Designing a minibinder for a DUF2958 protein

The target is a DUF2958 domain-containing protein from a Cryomorphaceae bacterium.

Target sequence: MKLLTPELQQRFDEVGDQAEKPDPLVIAKFFDPVGSAIWYATRYNPDNNQCYGYITVKGYNDWGYFSMKALQNIKRPLAMSIKRDLSFREKPMSEAVPALKPQIRETQLQRARKETEKEHEPER

Starting binder sequence: GRRERFLRRIFSGMSDEEQDELMAVIRAFLEGRISDDEARERLYELLKRLDGDELLVFFTSMFADIDSERGERFMRIFLRVIEEIMRSR

Modelled complex:
């Protein structure tokens, strides 16, 4: 299965940089069909063939970069490879990974609090 | 920085000395100081007790910005070691 199709690349380009979004849109989900690793992609950089997103594997879950070339090259038993979840529809990270809701909500609240404080604080 | 911090968290089951040795193997191979066979042997010894699923995640993150022939060669060696480890379980 080809993971990074022209249509997917175009969608990453249309959405663009999401670095300032506390709850970024997850554009694609990749997974090991015979293991526990899942890659939730929010950005793609064509210059180095690299995605950024959230990665889950057993007891390790974190944001990070990952190579689409490396993903495509992984071979699993019975001639299986890493798959793109074709039933996955684009959604905010908080919906794709519900366990992240508290962290994302806290970030959203902190940003809202900072904006309110700036509006009411006198100049120094 | 951020890639190194992410990689260290994935391999929290490795001692600091083992993590330093892993980085030393990577650097030595990329700089042409060790052979394919030496890199494979040292990688196997370092990685053989680690979880296979975590090794796959590490692999995808480690090789995110490789753009050299020698880096691609190391990627293939690393992947072969992972496959051997996972097959032995």
């Amino acid at each position: 299965m080809k993971l990074l199709t022209p249509e997917l690349q175009q969608r990453f380009d249309e959405v663009g940089d999401q670095a300032e979004k506390p709850d970024p849109l997850v554009i694609a989900k990749f997974f090991d069909p015979v293991g526990s690793a899942i890659w939730y992609a929010t950005r793609y950089n064509p210059d180095n063939n690299q995605c950024y997103g959230y990665i889950t594997v057993k007891g390790y879950n974190d944001w990070g970069y990952f190579s689409m070339k490396a993903l495509q090259n992984i071979k699993r038993p019975l001639a299986m490879s890493i798959k793109r979840d074709l039933s996955f529809r684009e959604k905010p990270m908080s919906e794709a990974v519900p366990a992240l809701k508290p962290q994302i909500r806290e970030t959203q609240l902190q940003r809202a609090r900072k904006e309110t404080e700036k509006e009411h604080e006198p100049e120094r | 920085g951020r890639r190194e911090r992410f990689l260290r968290r994935i391999f929290s089951g490795m001692s600091d000395e083992e993590q330093d040795e892993l980085m030393a193997v990577i650097r030595a191979f990329l700089e042409g100081r060790i052979s394919d066979d030496e890199a494979r042997e040292r990688l196997y010894e370092l990685l053989k007790r680690l979880d296979g699923d975590e090794l796959l995640v590490f692999f995808t993150s480690m090789f995110a910005d490789i753009d050299s022939e020698r880096g691609e060669r190391f990627m293939r060696i690393f992947l072969r070691v992972i496959e051997e480890i996972m097959r032995s379980r």

All structures here are computer models, and each effect on binding is predicted from those models rather than measured.

What do the binder mutations R3K and F6M do to the starting design, our first baseline?

Prediction: The candidate comes out about level, and the baseline stays. Both positions lie in the first helix. Arg3 only grazes the target's Gln50, and Lys3 has no steady contact. Met6 rests against target Tyr60, where Phe6 has no steady partner, but this brings no clear benefit.

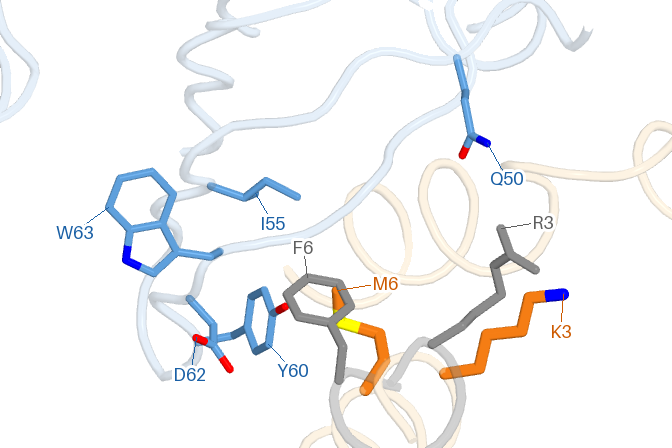
F6M and R3K near target Gln50, Tyr60 and Asp62, with old side chains in gray, new ones in orange and target residues in blue. In every panel, a dashed line is a polar contact in that particular model; the description keeps to bonds found in a majority of the models.

How does the binder fare with D53A and E72D?

Prediction: It comes out behind. Asp53, in the fourth helix, hydrogen-bonds to target Ser36 and forms a salt bridge with Lys58, despite lying near the like-charged Asp32. Alanine can make neither bond, and the binder's Asp51 also loses its bridge to Lys58. In the fifth helix, Asp72 keeps the bridge that Glu72 makes to target Lys69, so D53A is the likelier cause, though it is not tested alone.

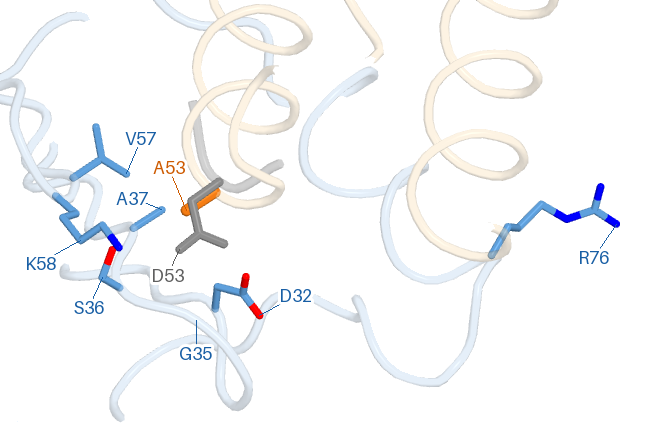
D53A beside target Asp32, Ser36 and Lys58.

What about R2V with F6Y, both in the first helix?

Prediction: Binding is expected to stay about the same, so neither mutation is kept. Position 2 has no steady target contact as arginine or valine. Tyr6 lies against the target's Ile55 and Tyr60 but, as with methionine, the added contact yields no clear gain.

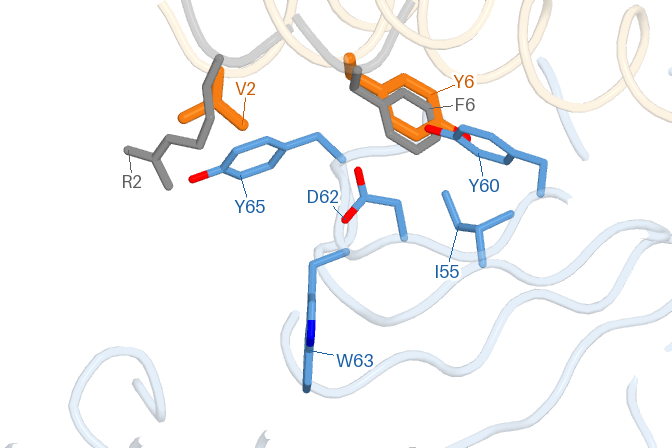
F6Y and R2V, with target Ile55, Tyr60 and Asp62.

What happens when E72D is paired with M86F?

Prediction: This candidate is predicted to bind more tightly and becomes the baseline. Both fifth-helix positions keep their partners: Asp72 pairs with target Lys69, and Phe86 replaces methionine against Arg76. A flat aromatic ring may suit the arginine side chain, but the two mutations' effects cannot be separated. Elsewhere, binder Arg3 gains contact with target Tyr65 and binder Ala64 makes a backbone hydrogen bond to Gln50, while some packing on the target's Trp39 is lost.

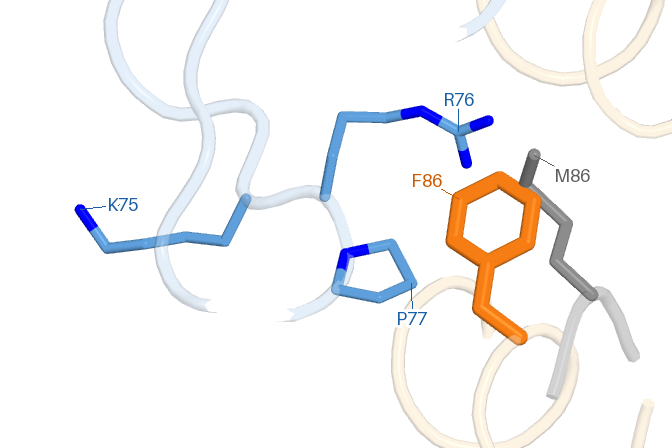
M86F next to target Lys75, Arg76 and Pro77.

How do T60K and D72H affect this baseline?

Prediction: The candidate falls far behind, and the model cannot place it on the target with confidence. The binder's Thr60, in the fourth helix, hydrogen-bonds to target Trp39, makes a backbone hydrogen bond with Ser67 and nestles against Ala70 and Leu71. A long, charged lysine probably fits this site poorly. Histidine also removes the negative charge facing target Lys69, so either mutation could be responsible.

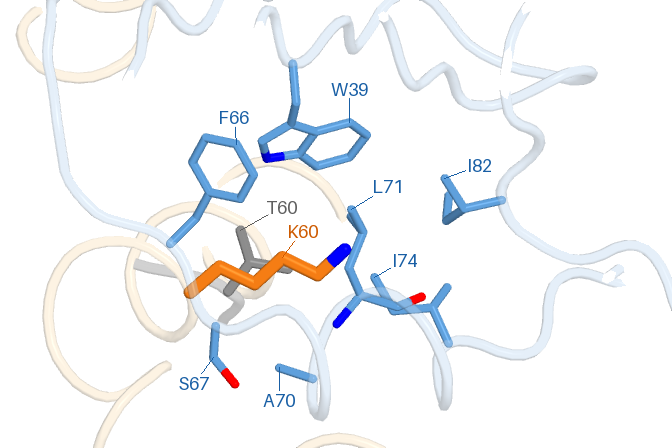
T60K laid onto the earlier pose, among target Trp39, Ser67, Ala70 and Leu71.

What does D51G do in the loop before the fourth helix?

Prediction: Modelled binding is much weaker. In this baseline Asp51 has no steady target contact, nor does its replacement, and only the contact between binder Arg3 and target Tyr65 disappears. That hardly explains so large a drop. Glycine may loosen the loop that positions the helix.

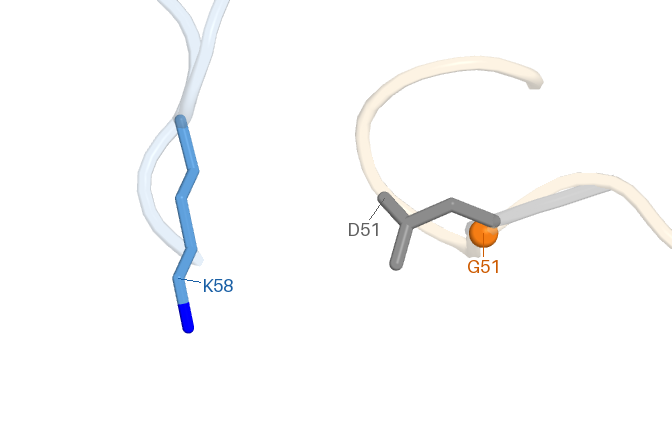
D51G, shown with target Lys58.

Where do D65N and F86L leave the design?

Prediction: They leave it behind the baseline. Position 65, in the fourth helix, only brushes the target as either aspartate or asparagine. Leu86 scarcely reaches target Arg76, against which the phenylalanine ring rests. Binder Ala64 also loses its hydrogen bond to target Gln50, though packing on Trp39 returns. The result fits a role for the ring without isolating it.

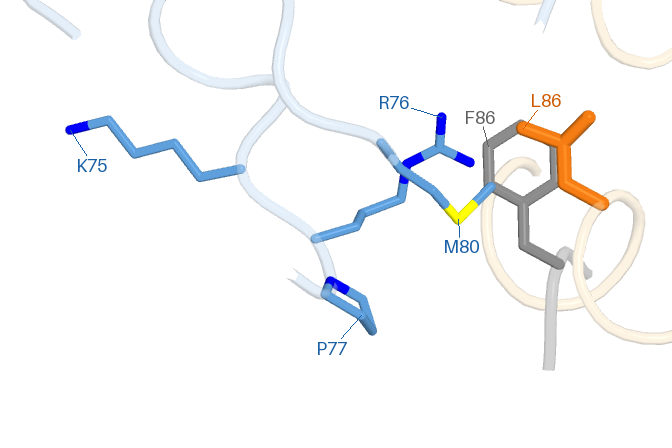
F86L beside target Arg76 and Pro77.

How does the fourth helix respond to E54D and A64N?

Prediction: The candidate comes out far behind. Glu54 has no steady contact, and Asp54 just skims target Lys58. Asn64 keeps alanine's packing on target Tyr65 and Phe66 and adds hydrogen bonds to the backbone of Tyr65 and Ser67. However, binder Thr60 loses its bond to Trp39, and binder Met75 leaves Ala70. The larger residue at 64 may displace the helix, although E54D could contribute.

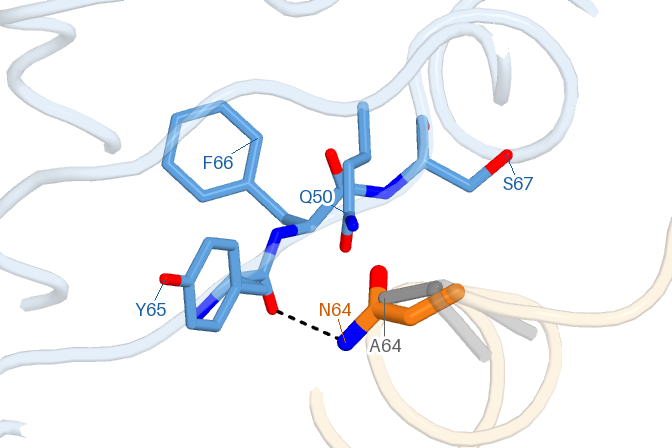
A64N with target Gln50, Tyr65, Phe66 and Ser67.

What is the effect of F6K together with S61F?

Prediction: A much weaker interaction is predicted. In this baseline the binder's Phe6 lies against target Tyr60 and Asp62; lysine trades that packing for a salt bridge to Asp62 and a hydrogen bond to the backbone of Trp63. In the fourth helix, Phe61 presses on target Ile55, Tyr60, Gly64 and Tyr65, where serine makes only light contact. Binder Arg2, Arg3 and Arg9 all lose contacts, suggesting that one or both mutations disturb the first helix's fit.

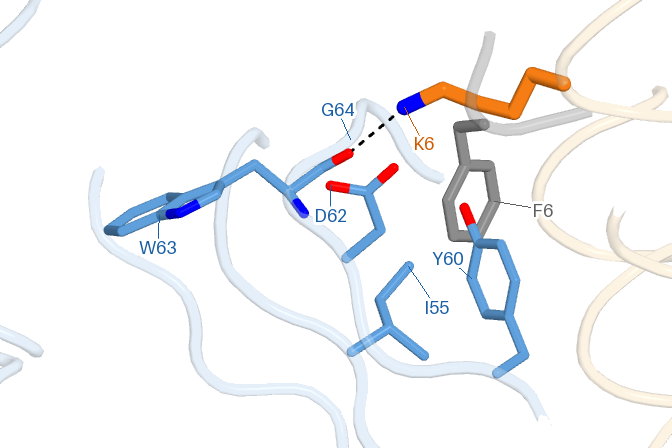
F6K near target Tyr60, Asp62 and Trp63.

What follows from R3L and T60W?

Prediction: The candidate lands far behind and adopts a different pose. Leu3 lacks arginine's contact with target Tyr65. The binder's Trp60 gives up threonine's contacts with target Ser67, Ala70 and Leu71, instead bonding to Asp32 and lying against Ala37, Trp39, Ile74 and Arg76. The bulky ring probably cannot fit the original site, though R3L may share the cost.

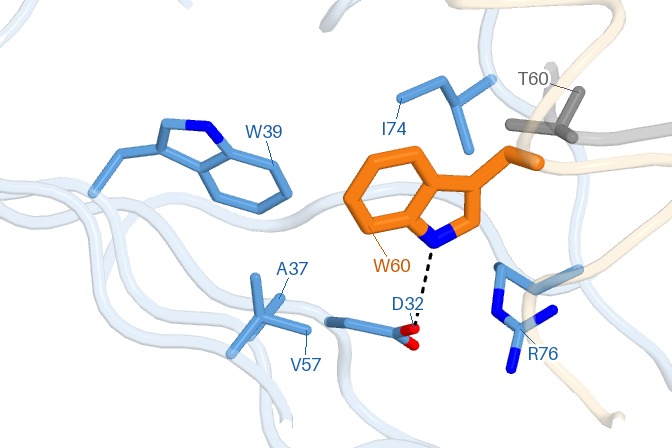
T60W with the old binder laid onto the new pose, near target Asp32, Trp39, Ile74 and Arg76.

How does F6A combined with F86W compare?

Prediction: It is expected to bind much more weakly. Ala6 loses phenylalanine's contacts with target Tyr60 and Asp62, and binder Arg2 and Arg3 lose their holds on Tyr52 and Tyr65. Trp86 keeps target Arg76 and also reaches Ile74. Lost first-helix packing is a plausible cause, but the larger ring at 86 cannot be ruled out.

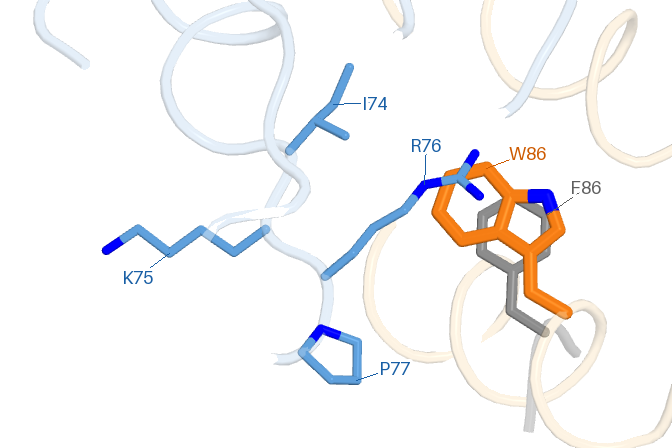
F86W beside target Ile74 and Arg76.

What does V57L do on its own?

Prediction: It puts the design behind. The binder's Val57, in the fourth helix, sits against the target's Ile55 and Val57. Leucine keeps the valine contact but swaps Ile55 for Tyr60, while binder Thr60 loses its hydrogen bond to Trp39 and Arg2 and Arg3 lose contacts too. This hydrophobic patch seems to prefer the shorter side chain.

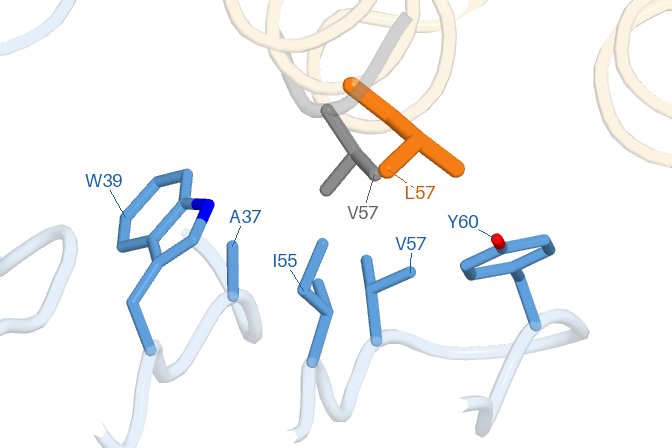
V57L among target Trp39, Ile55, Val57 and Tyr60.

What comes of E54H and F63M in the fourth helix?

Prediction: The pair comes out ahead, and both mutations join the baseline. Where Glu54 has no steady contact, histidine lies against target Val57 and Lys58 and hydrogen-bonds to the Lys58 backbone. Flexible Met63 settles onto target Ala70, which phenylalanine hardly reaches. Binder Ala64 also gains packing on Gln50 and Ser67, though Arg2 loses its bond to Tyr52. Either mutation, or both, could account for the gain.

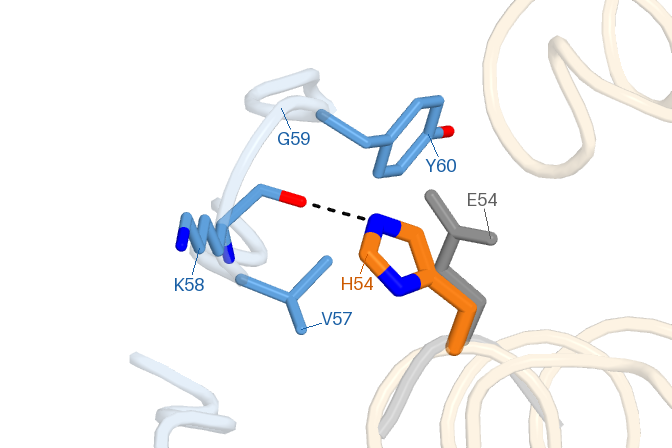
E54H next to target Val57 and Lys58.

What if T60Y is the only mutation?

Prediction: The candidate drops far behind, with no reliable placement on the target. Threonine's bonds to target Trp39 and Ser67 and its fit against Ala70 and Leu71 appear hard to replace. Tyrosine also carries a hydroxyl, but on a much larger side chain. Taken with lysine and tryptophan, this suggests a site with little spare room.

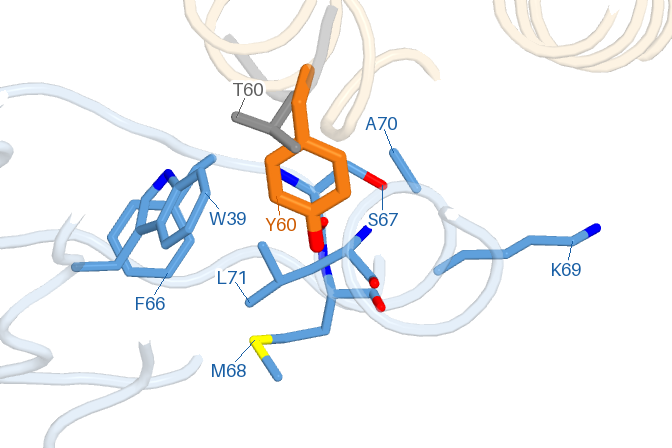
T60Y laid onto the earlier pose, near target Trp39, Ser67, Ala70 and Leu71.

How does L79Y play out in the fifth helix?

Prediction: Binding is computed to be much weaker. Leu79 rests on target Asn73, whereas tyrosine hydrogen-bonds to the backbone of Lys75. Binder Met75 comes away from Lys69 and Ala70, and new contacts with target Arg76, including a salt bridge from binder Asp53, do not compensate. The longer side chain may shift the fifth helix out of place.

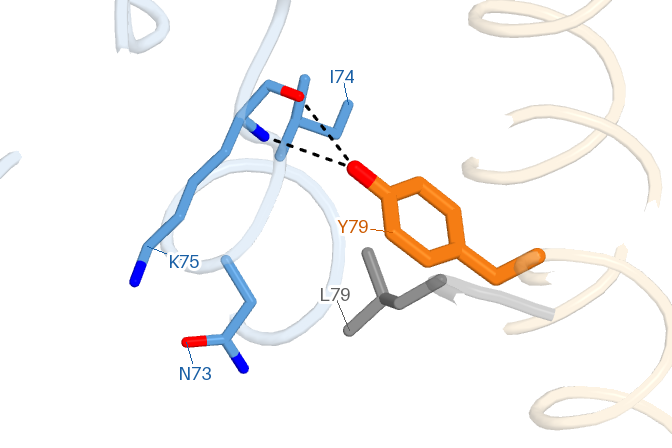
L79Y with target Asn73, Ile74 and Lys75.

What does the mutation D72S do?

Prediction: This candidate comes out far behind. Short, neutral serine cannot form aspartate's salt bridge with target Lys69. Binder Met75 and Leu79 also lose their packing on Lys69, Ala70 and Asn73, even as Leu56 and Met63 gain contacts. The charge pair probably helps hold the fifth helix against the target.

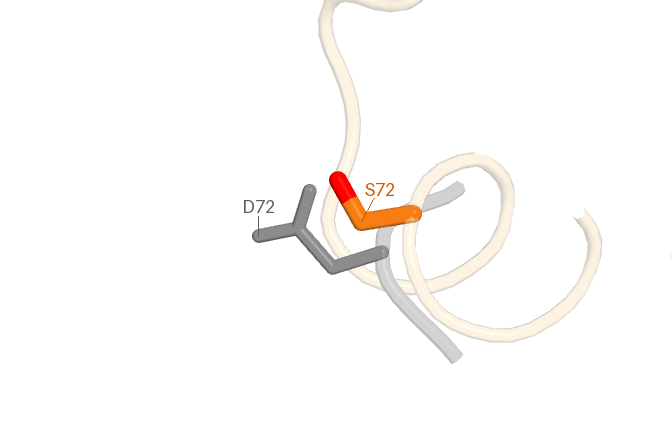
D72S with the old binder laid onto the new pose and no target residue close enough to draw.

What about F11L in the first helix?

Prediction: The candidate is predicted to bind more tightly, and Leu11 is kept. Neither residue has a steady target contact, but binder Ser61 gains a hydrogen bond to the backbone of target Tyr65. The contacts explain little here; leucine may alter how the binder's own helices pack.

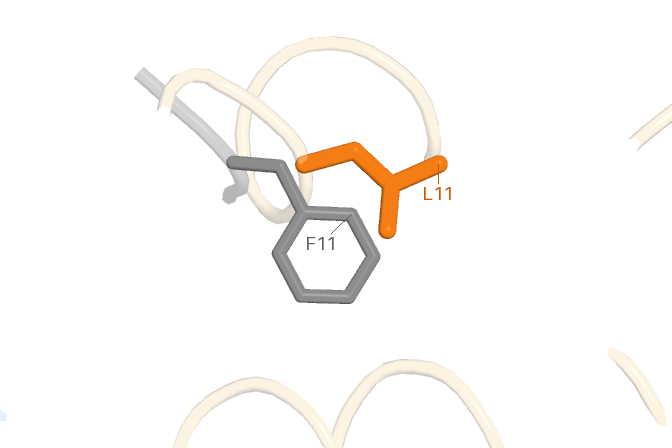
F11L, with no target residue close enough to draw.

The best design overall carries F11L, E54H, F63M, E72D and M86F. It comes out far ahead of the start in the prediction, and its interface is modelled with confidence.

Final binder sequence: GRRERFLRRILSGMSDEEQDELMAVIRAFLEGRISDDEARERLYELLKRLDGDHLLVFFTSMMADIDSERGDRFMRIFLRVIEEIFRSR

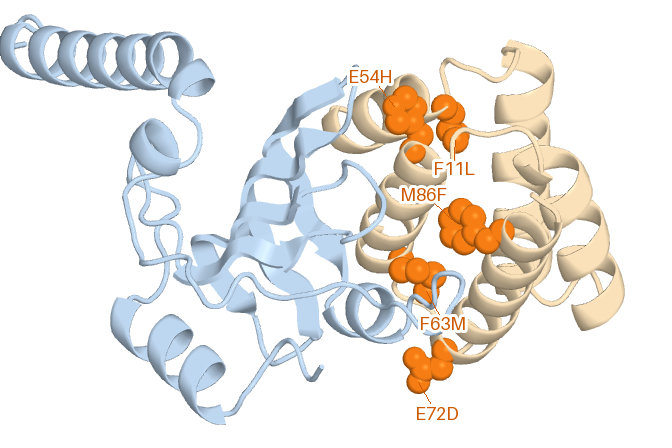
The final complex, with the target in pale blue, the binder in pale orange and side chains that differ from the start as orange spheres.

What does this target want from a binder?

The predictions favor a close-fitting fourth helix, with a small hydrogen-bonding threonine at 60 facing target Trp39 and a compact valine at 57 against target Ile55. Paired mutations also point, less firmly, to Asp53 for bonding to target Ser36, small residues at 61 and 64, and His54 with Met63 for reaching target Lys58 and Ala70.

On the fifth helix, they favor an acidic residue at 72 opposite target Lys69, leucine at 79 against Asn73, and probably phenylalanine at 86 against Arg76. On the first, they lean toward a large, uncharged side chain at 6 beside target Tyr60. Even without steady target contacts, leucine is preferred to phenylalanine at 11, and aspartate to glycine at 51.

They argue against bulk at 60, longer side chains at 57 and 79, losing the charge at 72, and adding local contacts at the expense of those the neighboring residues already make.